Interviewer: A glutamate sits on a strand amid acidic loops and a hydrophobic patch at this site on an acetyltransferase from the Rhizobium/Agrobacterium group.

The target sequence is MPALHALAIRPATPNDIDFVMRVERLPGYPERVGTYSVQEHESRMADENYEYLIGICGEKPVGFAVLRPDDGMGNVVIRRLAVEQSGRGMGSVFVQRICAAVFSDPTIGRLILDVLPSNTIARRVYTKLGFVEEGLMRSALRYPDGRRADLLLMALLRDDWLSGASMLVR

The starting 70-residue minibinder is VDYDYLRRAANRRIRQLLRRARKLGLDELIRRLERLRVEVNEPPAAFARNSERLARELMEIHGKVSRAEQ

The two are predicted to dock like this:
Amino acid sequence: MPALHALAIRPATPNDIDFVMRVERLPGYPERVGTYSVQEHESRMADENYEYLIGICGEKPVGFAVLRPDDGMGNVVIRRLAVEQSGRGMGSVFVQRICAAVFSDPTIGRLILDVLPSNTIARRVYTKLGFVEEGLMRSALRYPDGRRADLLLMALLRDDWLSGASMLVR
Amino acid sequence: VDYDYLRRAANRRIRQLLRRARKLGLDELIRRLERLRVEVNEPPAAFARNSERLARELMEIHGKVSRAEQ
């Protein structure tokens, strides 16, 4: 049950890096979203293949997302997504706002993400929003310590979003 | 509709396409992109009225640049 009607998104600025770094380092988060230095975030914010978004409630940052913008074929990727407080529906609302913003462009047909197969909470959130599992990418993630993990590819089609989105907002 | 997001997305696409078109010397597409940049950055009401058309024109230009790169 979403209590976050006022959650909005805005572009990040370098002033948001401290918030992003704090959230990505919360317990359990590094394995799901990775951690990066200040310099790495600065470099990515300057790179046109990365779009940093901040989820806000009022003036308060509550989460961040990093997208790969449209590849020119109408595909956008959610590279990273995290909310500071889990288990309160905040992540679901944040993804909903990203979907609404991305699909407001009629030329975007697909929104793509990957998720650890073991992250059953996130998989349920994405499935409820209409994301469909498209396949297991075996050994696709490499951790700094050299361990590898599978990633589950999921995608949401514009047509499915548009047909289902009104029921999610109720 | 999040028009601020749409304007940012359009400007990013224009910057990327201009860089690619200039690398290949695609002068007509460069001129079209520069005209579109002016329209994308019009005041909010004008942009909102034109946003879908602008997005579709940019997708068309993207296709032309991509074909030229092949």
């Amino acid at each position: 049950m979403p209590a976050l009607h006022a959650l909005a998104i805005r572009p990040a600025t370098p002033n948001d890096i401290d918030f992003v770094m704090r959230v990505e380092r919360l317990p359990g988060y590094p394995e799901r979203v990775g951690t990066y230095s200040v310099q790495e975030h600065e470099s990515r914010m300057a790179d046109e293949n990365y779009e940093y978004l901040i989820g806000i409630c009022g003036e308060k940052p509550v989460g961040f997302a990093v997208l790969r913008p449209d590849d020119g074929m109408g595909n956008v990727v959610i590279r990273r997504l995290a909310v500071e407080q889990s288990g309160r529906g905040m992540g679901s609302v944040f993804v909903q706002r990203i979907c609404a913003a991305v699909f407001s462009d009629p030329t975007i047909g697909r929104l793509i993400l990957d998720v650890l197969p073991s992250n059953t909470i996130a998989r349920r959130v994405y499935t409820k929003l209409g994301f469909v599992e498209e396949g297991l990418m075996r050994s696709a993630l490499r951790y700094p310590d050299g361990r590898r993990a599978d990633l589950l590819l999921m995608a949401l089609l514009r047509d499915d979003w548009l047909s289902g989105a009104s029921m999610l907002v109720r | 509709v999040d028009y601020d997001y749409l304007r940012r997305a359009a400007n990013r696409r224009i910057r990327q396409l201009l860089r690619r078109a200039r690398k290949l010397g695609l002068d007509e597409l460069i001129r079209r992109l520069e005209r579109l940049r002016v329209e994308v950055n019009e005041p909010p009401a004008a942009f909102a009225r034109n946003s879908e058309r602008l997005a579709r024109e940019l997708m068309e230009i993207h296709g032309k640049v991509s074909r030229a790169e092949q």

What kind of evidence do we have?

Designer: Every structure and every effect on binding here is inferred by computation, and none is measured.

Interviewer: Take a binder mutant with lysine in place of Arg13, on helix 1, and tyrosine in place of Arg56, on helix 3.

Designer: The predicted effect is strongly positive. Arg13 forms salt bridges with target Asp70 and Asp105; lysine keeps the former and nestles against Asp70. Tyrosine retains Arg56's contact with target Pro106 and adds Thr107, perhaps because a broad ring suits that loop. Binder Tyr5 also gains target Leu53. Neither substitution can take sole credit, and both enter the running best.

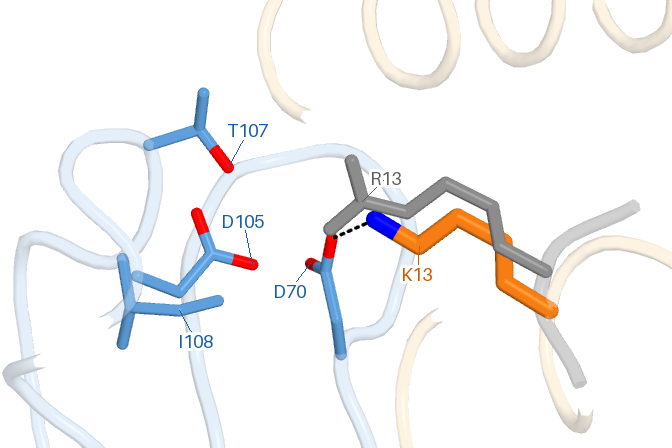
Lysine (orange) in place of binder Arg13 (gray), with target Asp70, Asp105, Thr107 and Ile108 in blue. Only one of the repeated predictions is pictured each time, with dashes for its possible hydrogen bonds; only those that persist from model to model count as bonds in the text.

Interviewer: What about lysine in place of Met59, on helix 3?

Designer: It is predicted to be neutral. Either side chain rests against target Thr107, lysine's carbon stem presumably standing in for methionine. Met59 stays.

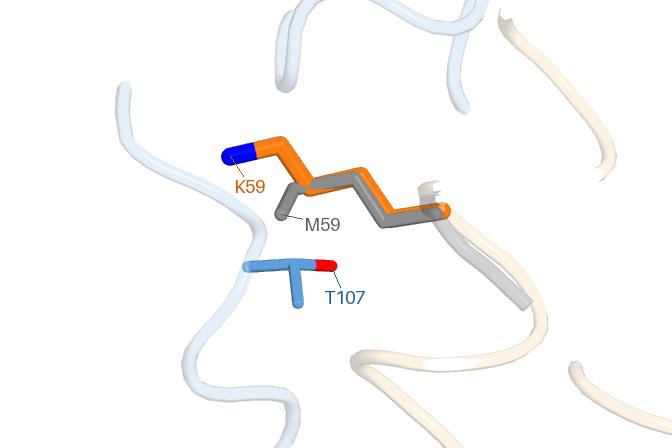
Lysine in place of Met59, beside target Thr107.

Interviewer: And histidine in place of Tyr5, on helix 1?

Designer: That is predicted to be severely damaging. Tyrosine hydrogen-bonds to target Glu51 and lies against Leu53, Ala101 and Val102. The mutant has no reliable placement; a smaller, more polar ring probably covers this hydrophobic patch poorly.

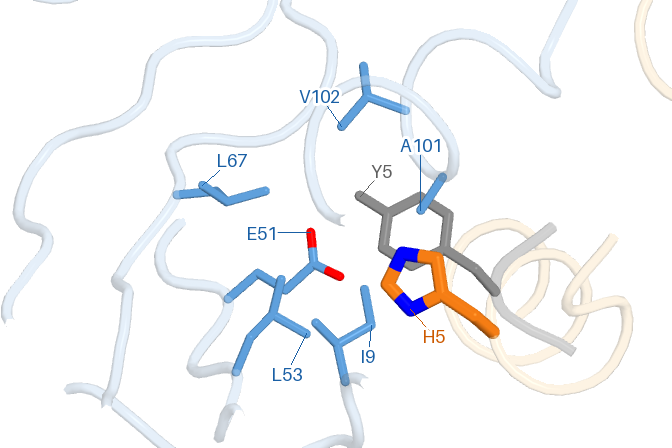
Histidine in place of Tyr5, overlaid on the earlier pose near target Glu51, Leu53 and Val102.

Interviewer: Methionine in place of Tyr5?

Designer: The predicted effect is strongly negative, with no dependable binding arrangement. Methionine is hydrophobic but lacks the ring and hydroxyl, suggesting that greasiness alone is insufficient.

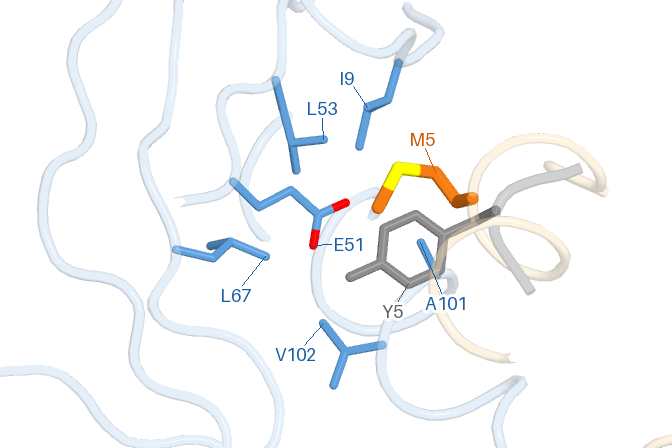
Methionine in place of Tyr5, with target Glu51, Leu53, Ala101 and Val102.

Interviewer: How does tyrosine in place of Lys13 fare?

Designer: It is predicted to be highly deleterious. Tyrosine cannot reproduce lysine's salt bridge to target Asp70, which may be why the binder's position becomes uncertain.

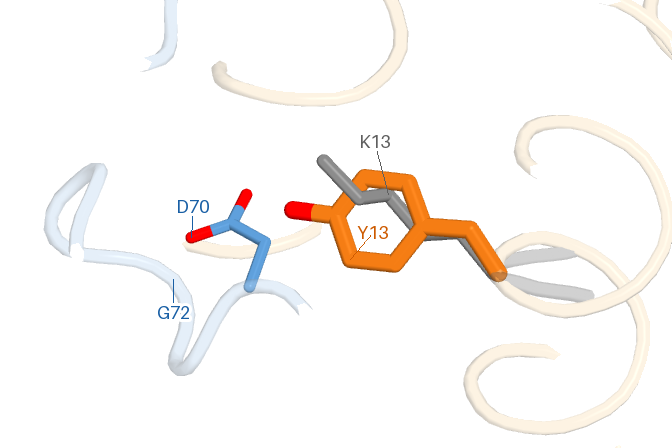
Tyrosine in place of Lys13, overlaid on the earlier pose near target Asp70 and Gly72.

Interviewer: Suppose helix 3 carries alanine in place of Met59 and arginine in place of His62.

Designer: The predicted effect is negative. Alanine still meets target Thr107. Arginine keeps histidine's contact with target Gly72, adding a salt bridge to Asp70 and hydrogen bonds to the backbone of Asp70 and Asp71. Elsewhere, binder Arg12 loses target Glu48, and binder Gln16 loses target Asn49. Added bonds need not improve a design, and neither substitution can be singled out.

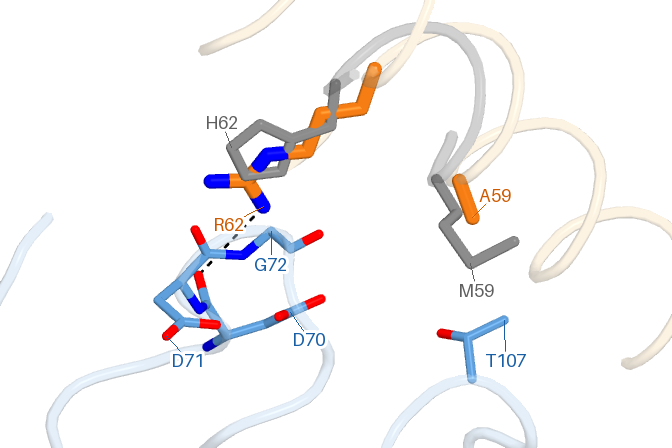
Arginine in place of His62 and alanine in place of Met59, with target Asp70, Asp71, Gly72 and Thr107.

Interviewer: Isoleucine in place of Gln16, on helix 1?

Designer: This is predicted to be tolerated, without gain. Contact with target Glu48 persists while the hydrogen bond to Asn49 disappears, so that bond seems dispensable. Gln16 stays.

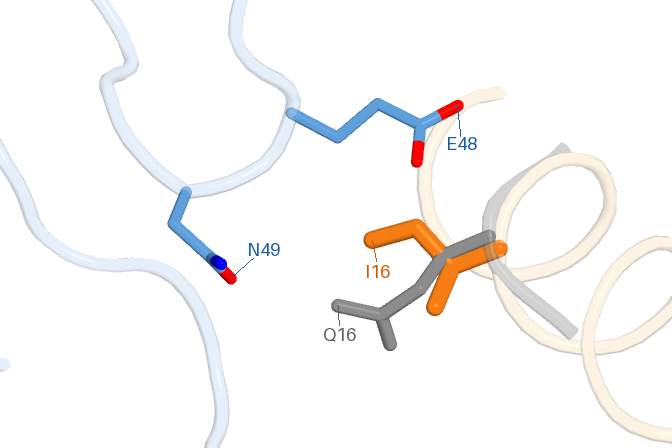
Isoleucine in place of Gln16, beside target Glu48 and Asn49.

Interviewer: What of asparagine in place of Asp2, in the opening loop, with lysine in place of Arg8, on helix 1?

Designer: Together they are predicted to be neutral. Position 2 trades target Ala101 and Ser104 for a hydrogen bond to the Ile9 backbone. Lysine keeps arginine's contact with target Pro11 and forms a salt bridge with Glu51, which binder Tyr5 releases. These exchanges may cancel, and neither substitution is kept.

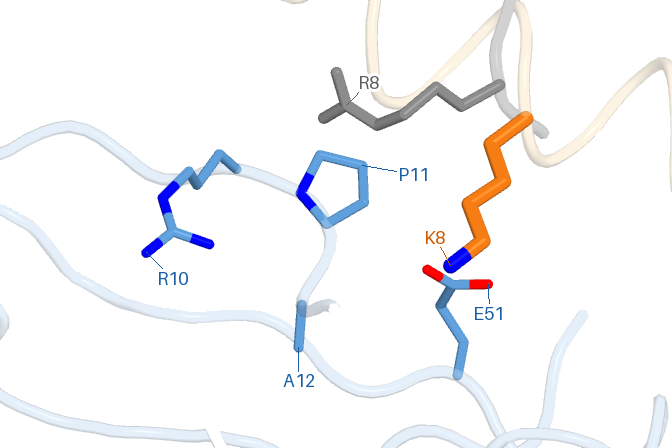
Lysine in place of Arg8, with target Pro11 and Glu51.

Interviewer: Consider glycine in place of Leu6 and leucine in place of Arg12, both on helix 1.

Designer: The pair is predicted to be very damaging. Leu6 ordinarily touches target Ser104 and Asp105, while Arg12 lies against target Glu48, Glu51 and Pro69. The mutant finds no convincing fit. Glycine may loosen the helix, and leucine removes a positive charge beside acids; either could matter.

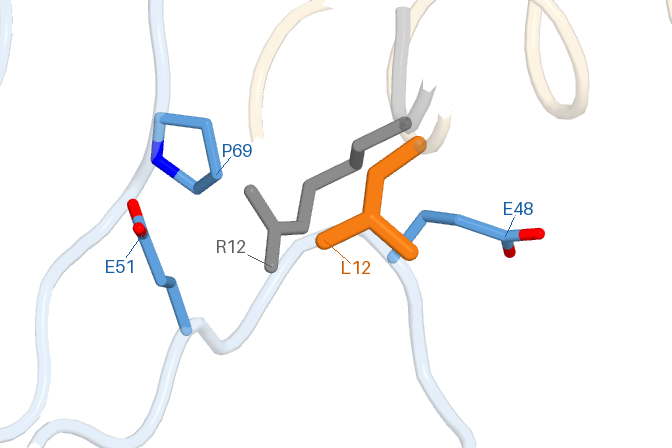
Leucine in place of Arg12, overlaid on the earlier pose near target Glu48, Glu51 and Pro69.

Interviewer: And methionine in place of Arg12, alone?

Designer: Its predicted effect is sharply negative, leaving the complex ill defined. A long, flexible chain apparently cannot replace arginine's charged tip among the target's glutamates.

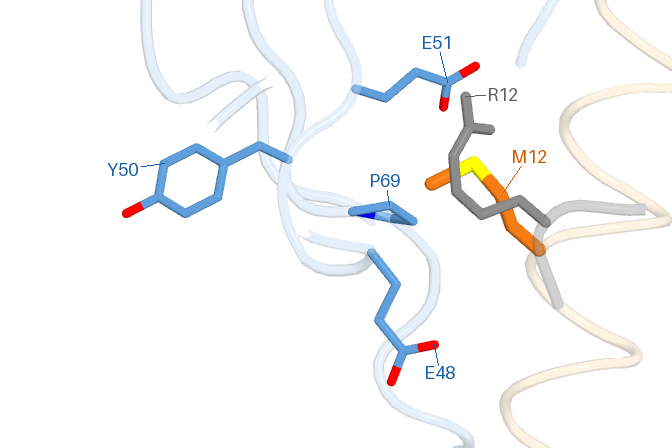
Methionine in place of Arg12, with target Glu48, Tyr50, Glu51 and Pro69.

Interviewer: Phenylalanine in place of Tyr5, plus leucine in place of Lys13?

Designer: They are predicted to be strongly deleterious, and no trustworthy arrangement emerges. The hydroxyl that bonds to target Glu51 and the charge that pairs with Asp70 vanish together, so the hydroxyl's own worth remains unknown.

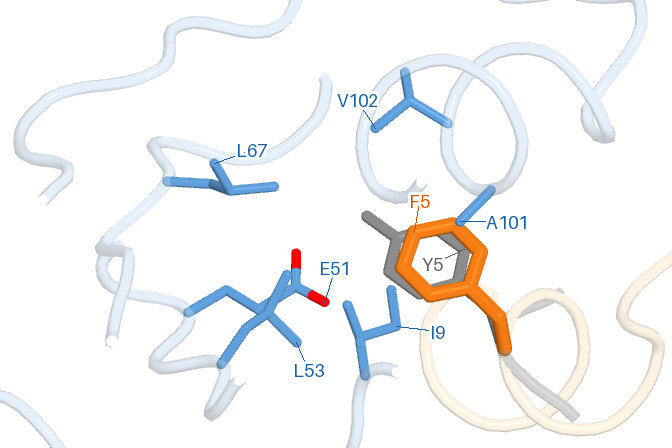
Phenylalanine in place of Tyr5, overlaid on the earlier pose near target Glu51, Leu53 and Val102.

Interviewer: How about threonine in place of Val1, at the binder's tip, and phenylalanine in place of Arg12?

Designer: The predicted effect is heavily negative, with the interface unresolved. Val1 only grazes target Ser104, so an uncharged ring at position 12 is the likelier cause, though this mutant does not isolate it.

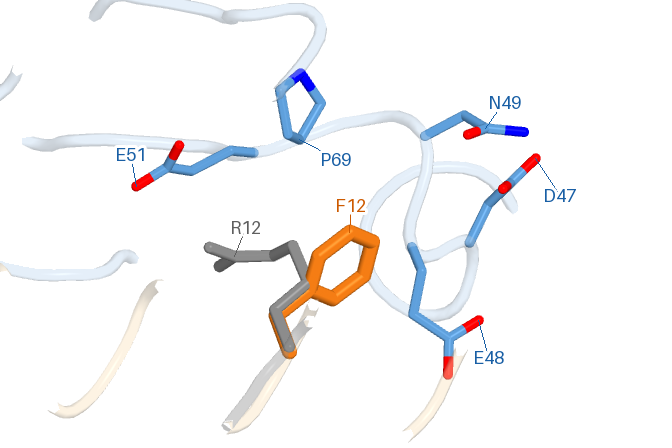
Phenylalanine in place of Arg12, overlaid on the earlier pose near target Glu48, Glu51 and Pro69.

Interviewer: Aspartate in place of Lys13, with serine in place of Glu52 on helix 3?

Designer: That combination is predicted to be severely damaging, and the binder cannot be placed reliably. Aspartate would plausibly repel target Asp70, lysine's partner. Losing Glu52's contact with target Pro106 might contribute.

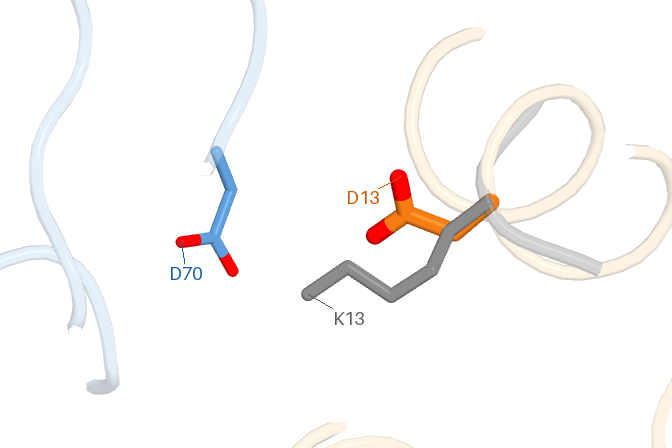
Aspartate in place of Lys13, overlaid on the earlier pose near target Asp70.

Interviewer: What does histidine in place of Arg12 do?

Designer: It is predicted to be highly deleterious, leaving the docking uncertain. Though polar, histidine is shorter and mostly uncharged, probably a poor match for target Glu48 and Glu51.

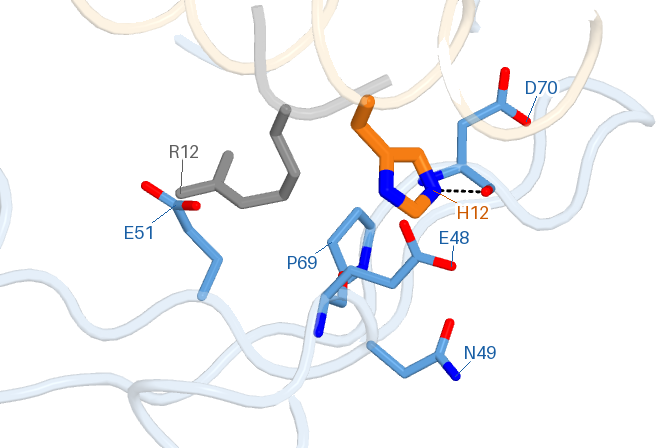
Histidine in place of Arg12, with target Glu48, Glu51 and Pro69.

Interviewer: Leucine in place of Val1, and lysine in place of His62?

Designer: Here the predicted effect is strongly negative. Leucine meets target Ser104 more fully than valine, and lysine keeps histidine's contact with Gly72. Binder Arg12 and Gln16 lose target Glu48 and Asn49 respectively, but the tolerated isoleucine mutant loses those too. The contacts do not explain this drop.

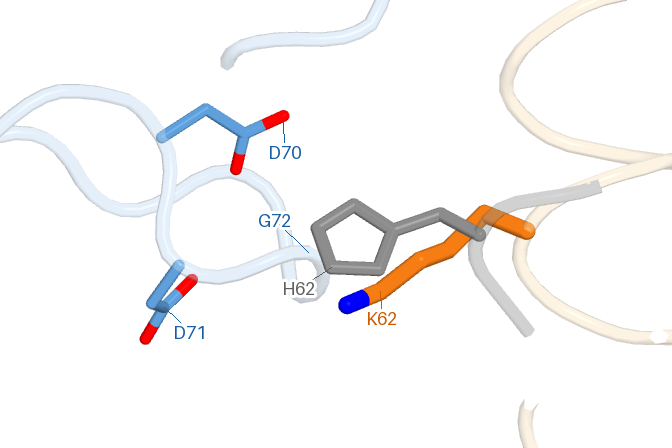
Lysine in place of His62, with target Asp70, Asp71 and Gly72.

Interviewer: Take valine in place of Asp2 and serine in place of Gln16.

Designer: These are predicted to be very damaging, with no clear binding orientation. Asp2 normally contacts target Ala101 and makes a backbone hydrogen bond with Ser104; Gln16 reaches target Glu48 and Asn49. Both positions accept other substitutions, so valine's hydrophobicity, serine's short reach or their combination may be responsible.

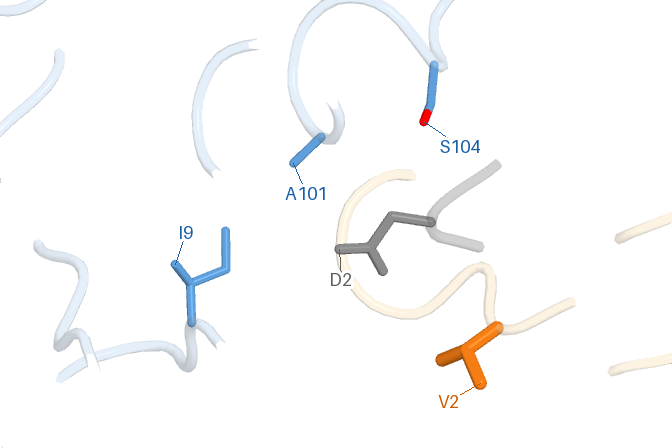
Valine in place of Asp2, overlaid on the earlier pose near target Ile9, Ala101 and Ser104.

Interviewer: And leucine in place of Ala10, on helix 1?

Designer: It is predicted to be beneficial. Alanine has no consistent target contact, and leucine merely brushes target Asp105. However, binder Lys13 gains a salt bridge to that aspartate and binder Val1 settles against target Ser104, while binder Arg12 stops packing against target Glu48. Leucine may adjust how the helix sits, but the same shifts occur in poorer mutants, so the cause is uncertain. It joins the running best.

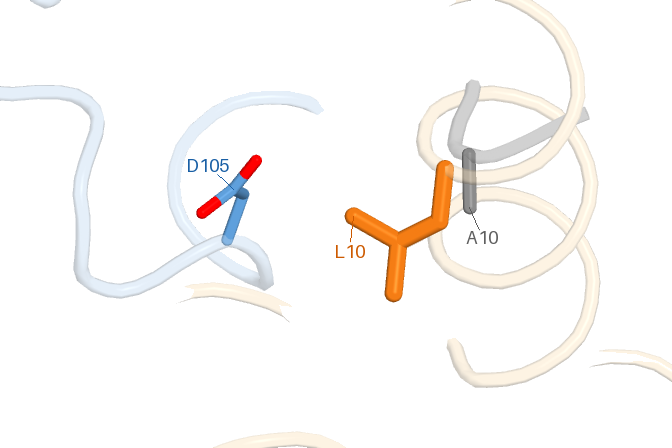
Leucine in place of Ala10, beside target Asp105.

Interviewer: Which design is best overall?

Designer: The one carrying Leu10, Lys13 and Tyr56, with a confidently modelled interface and a strongly positive predicted effect relative to the start.

Its sequence is VDYDYLRRALNRKIRQLLRRARKLGLDELIRRLERLRVEVNEPPAAFARNSERLAYELMEIHGKVSRAEQ

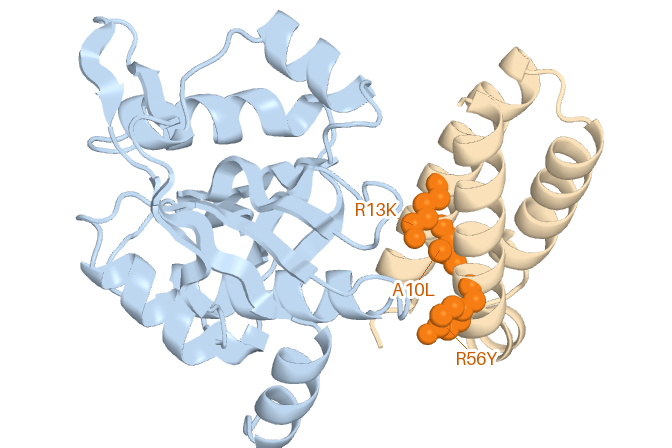
The whole final complex, with the target pale blue, the binder pale orange and side chains differing from the start as orange spheres.

Interviewer: So what does this target want from a binder?

Designer: The predictions favor an interface carried by helix 1. Binder position 5 favors tyrosine, spanning target Glu51 and the hydrophobic patch. Position 12 favors arginine beside target Glu48 and Glu51, and position 13 a positive side chain, here lysine, facing target Asp70 and Asp105. Leucine is preferred over alanine at position 10.

On helix 3, the favored design sets tyrosine at 56 against target Pro106 and Thr107, accepts methionine or lysine at 59, and keeps histidine at 62. The predictions argue against replacing binder Tyr5 or Arg12, against neutral or acidic side chains at 13, and against assuming that extra positive charge helps everywhere on an acidic site.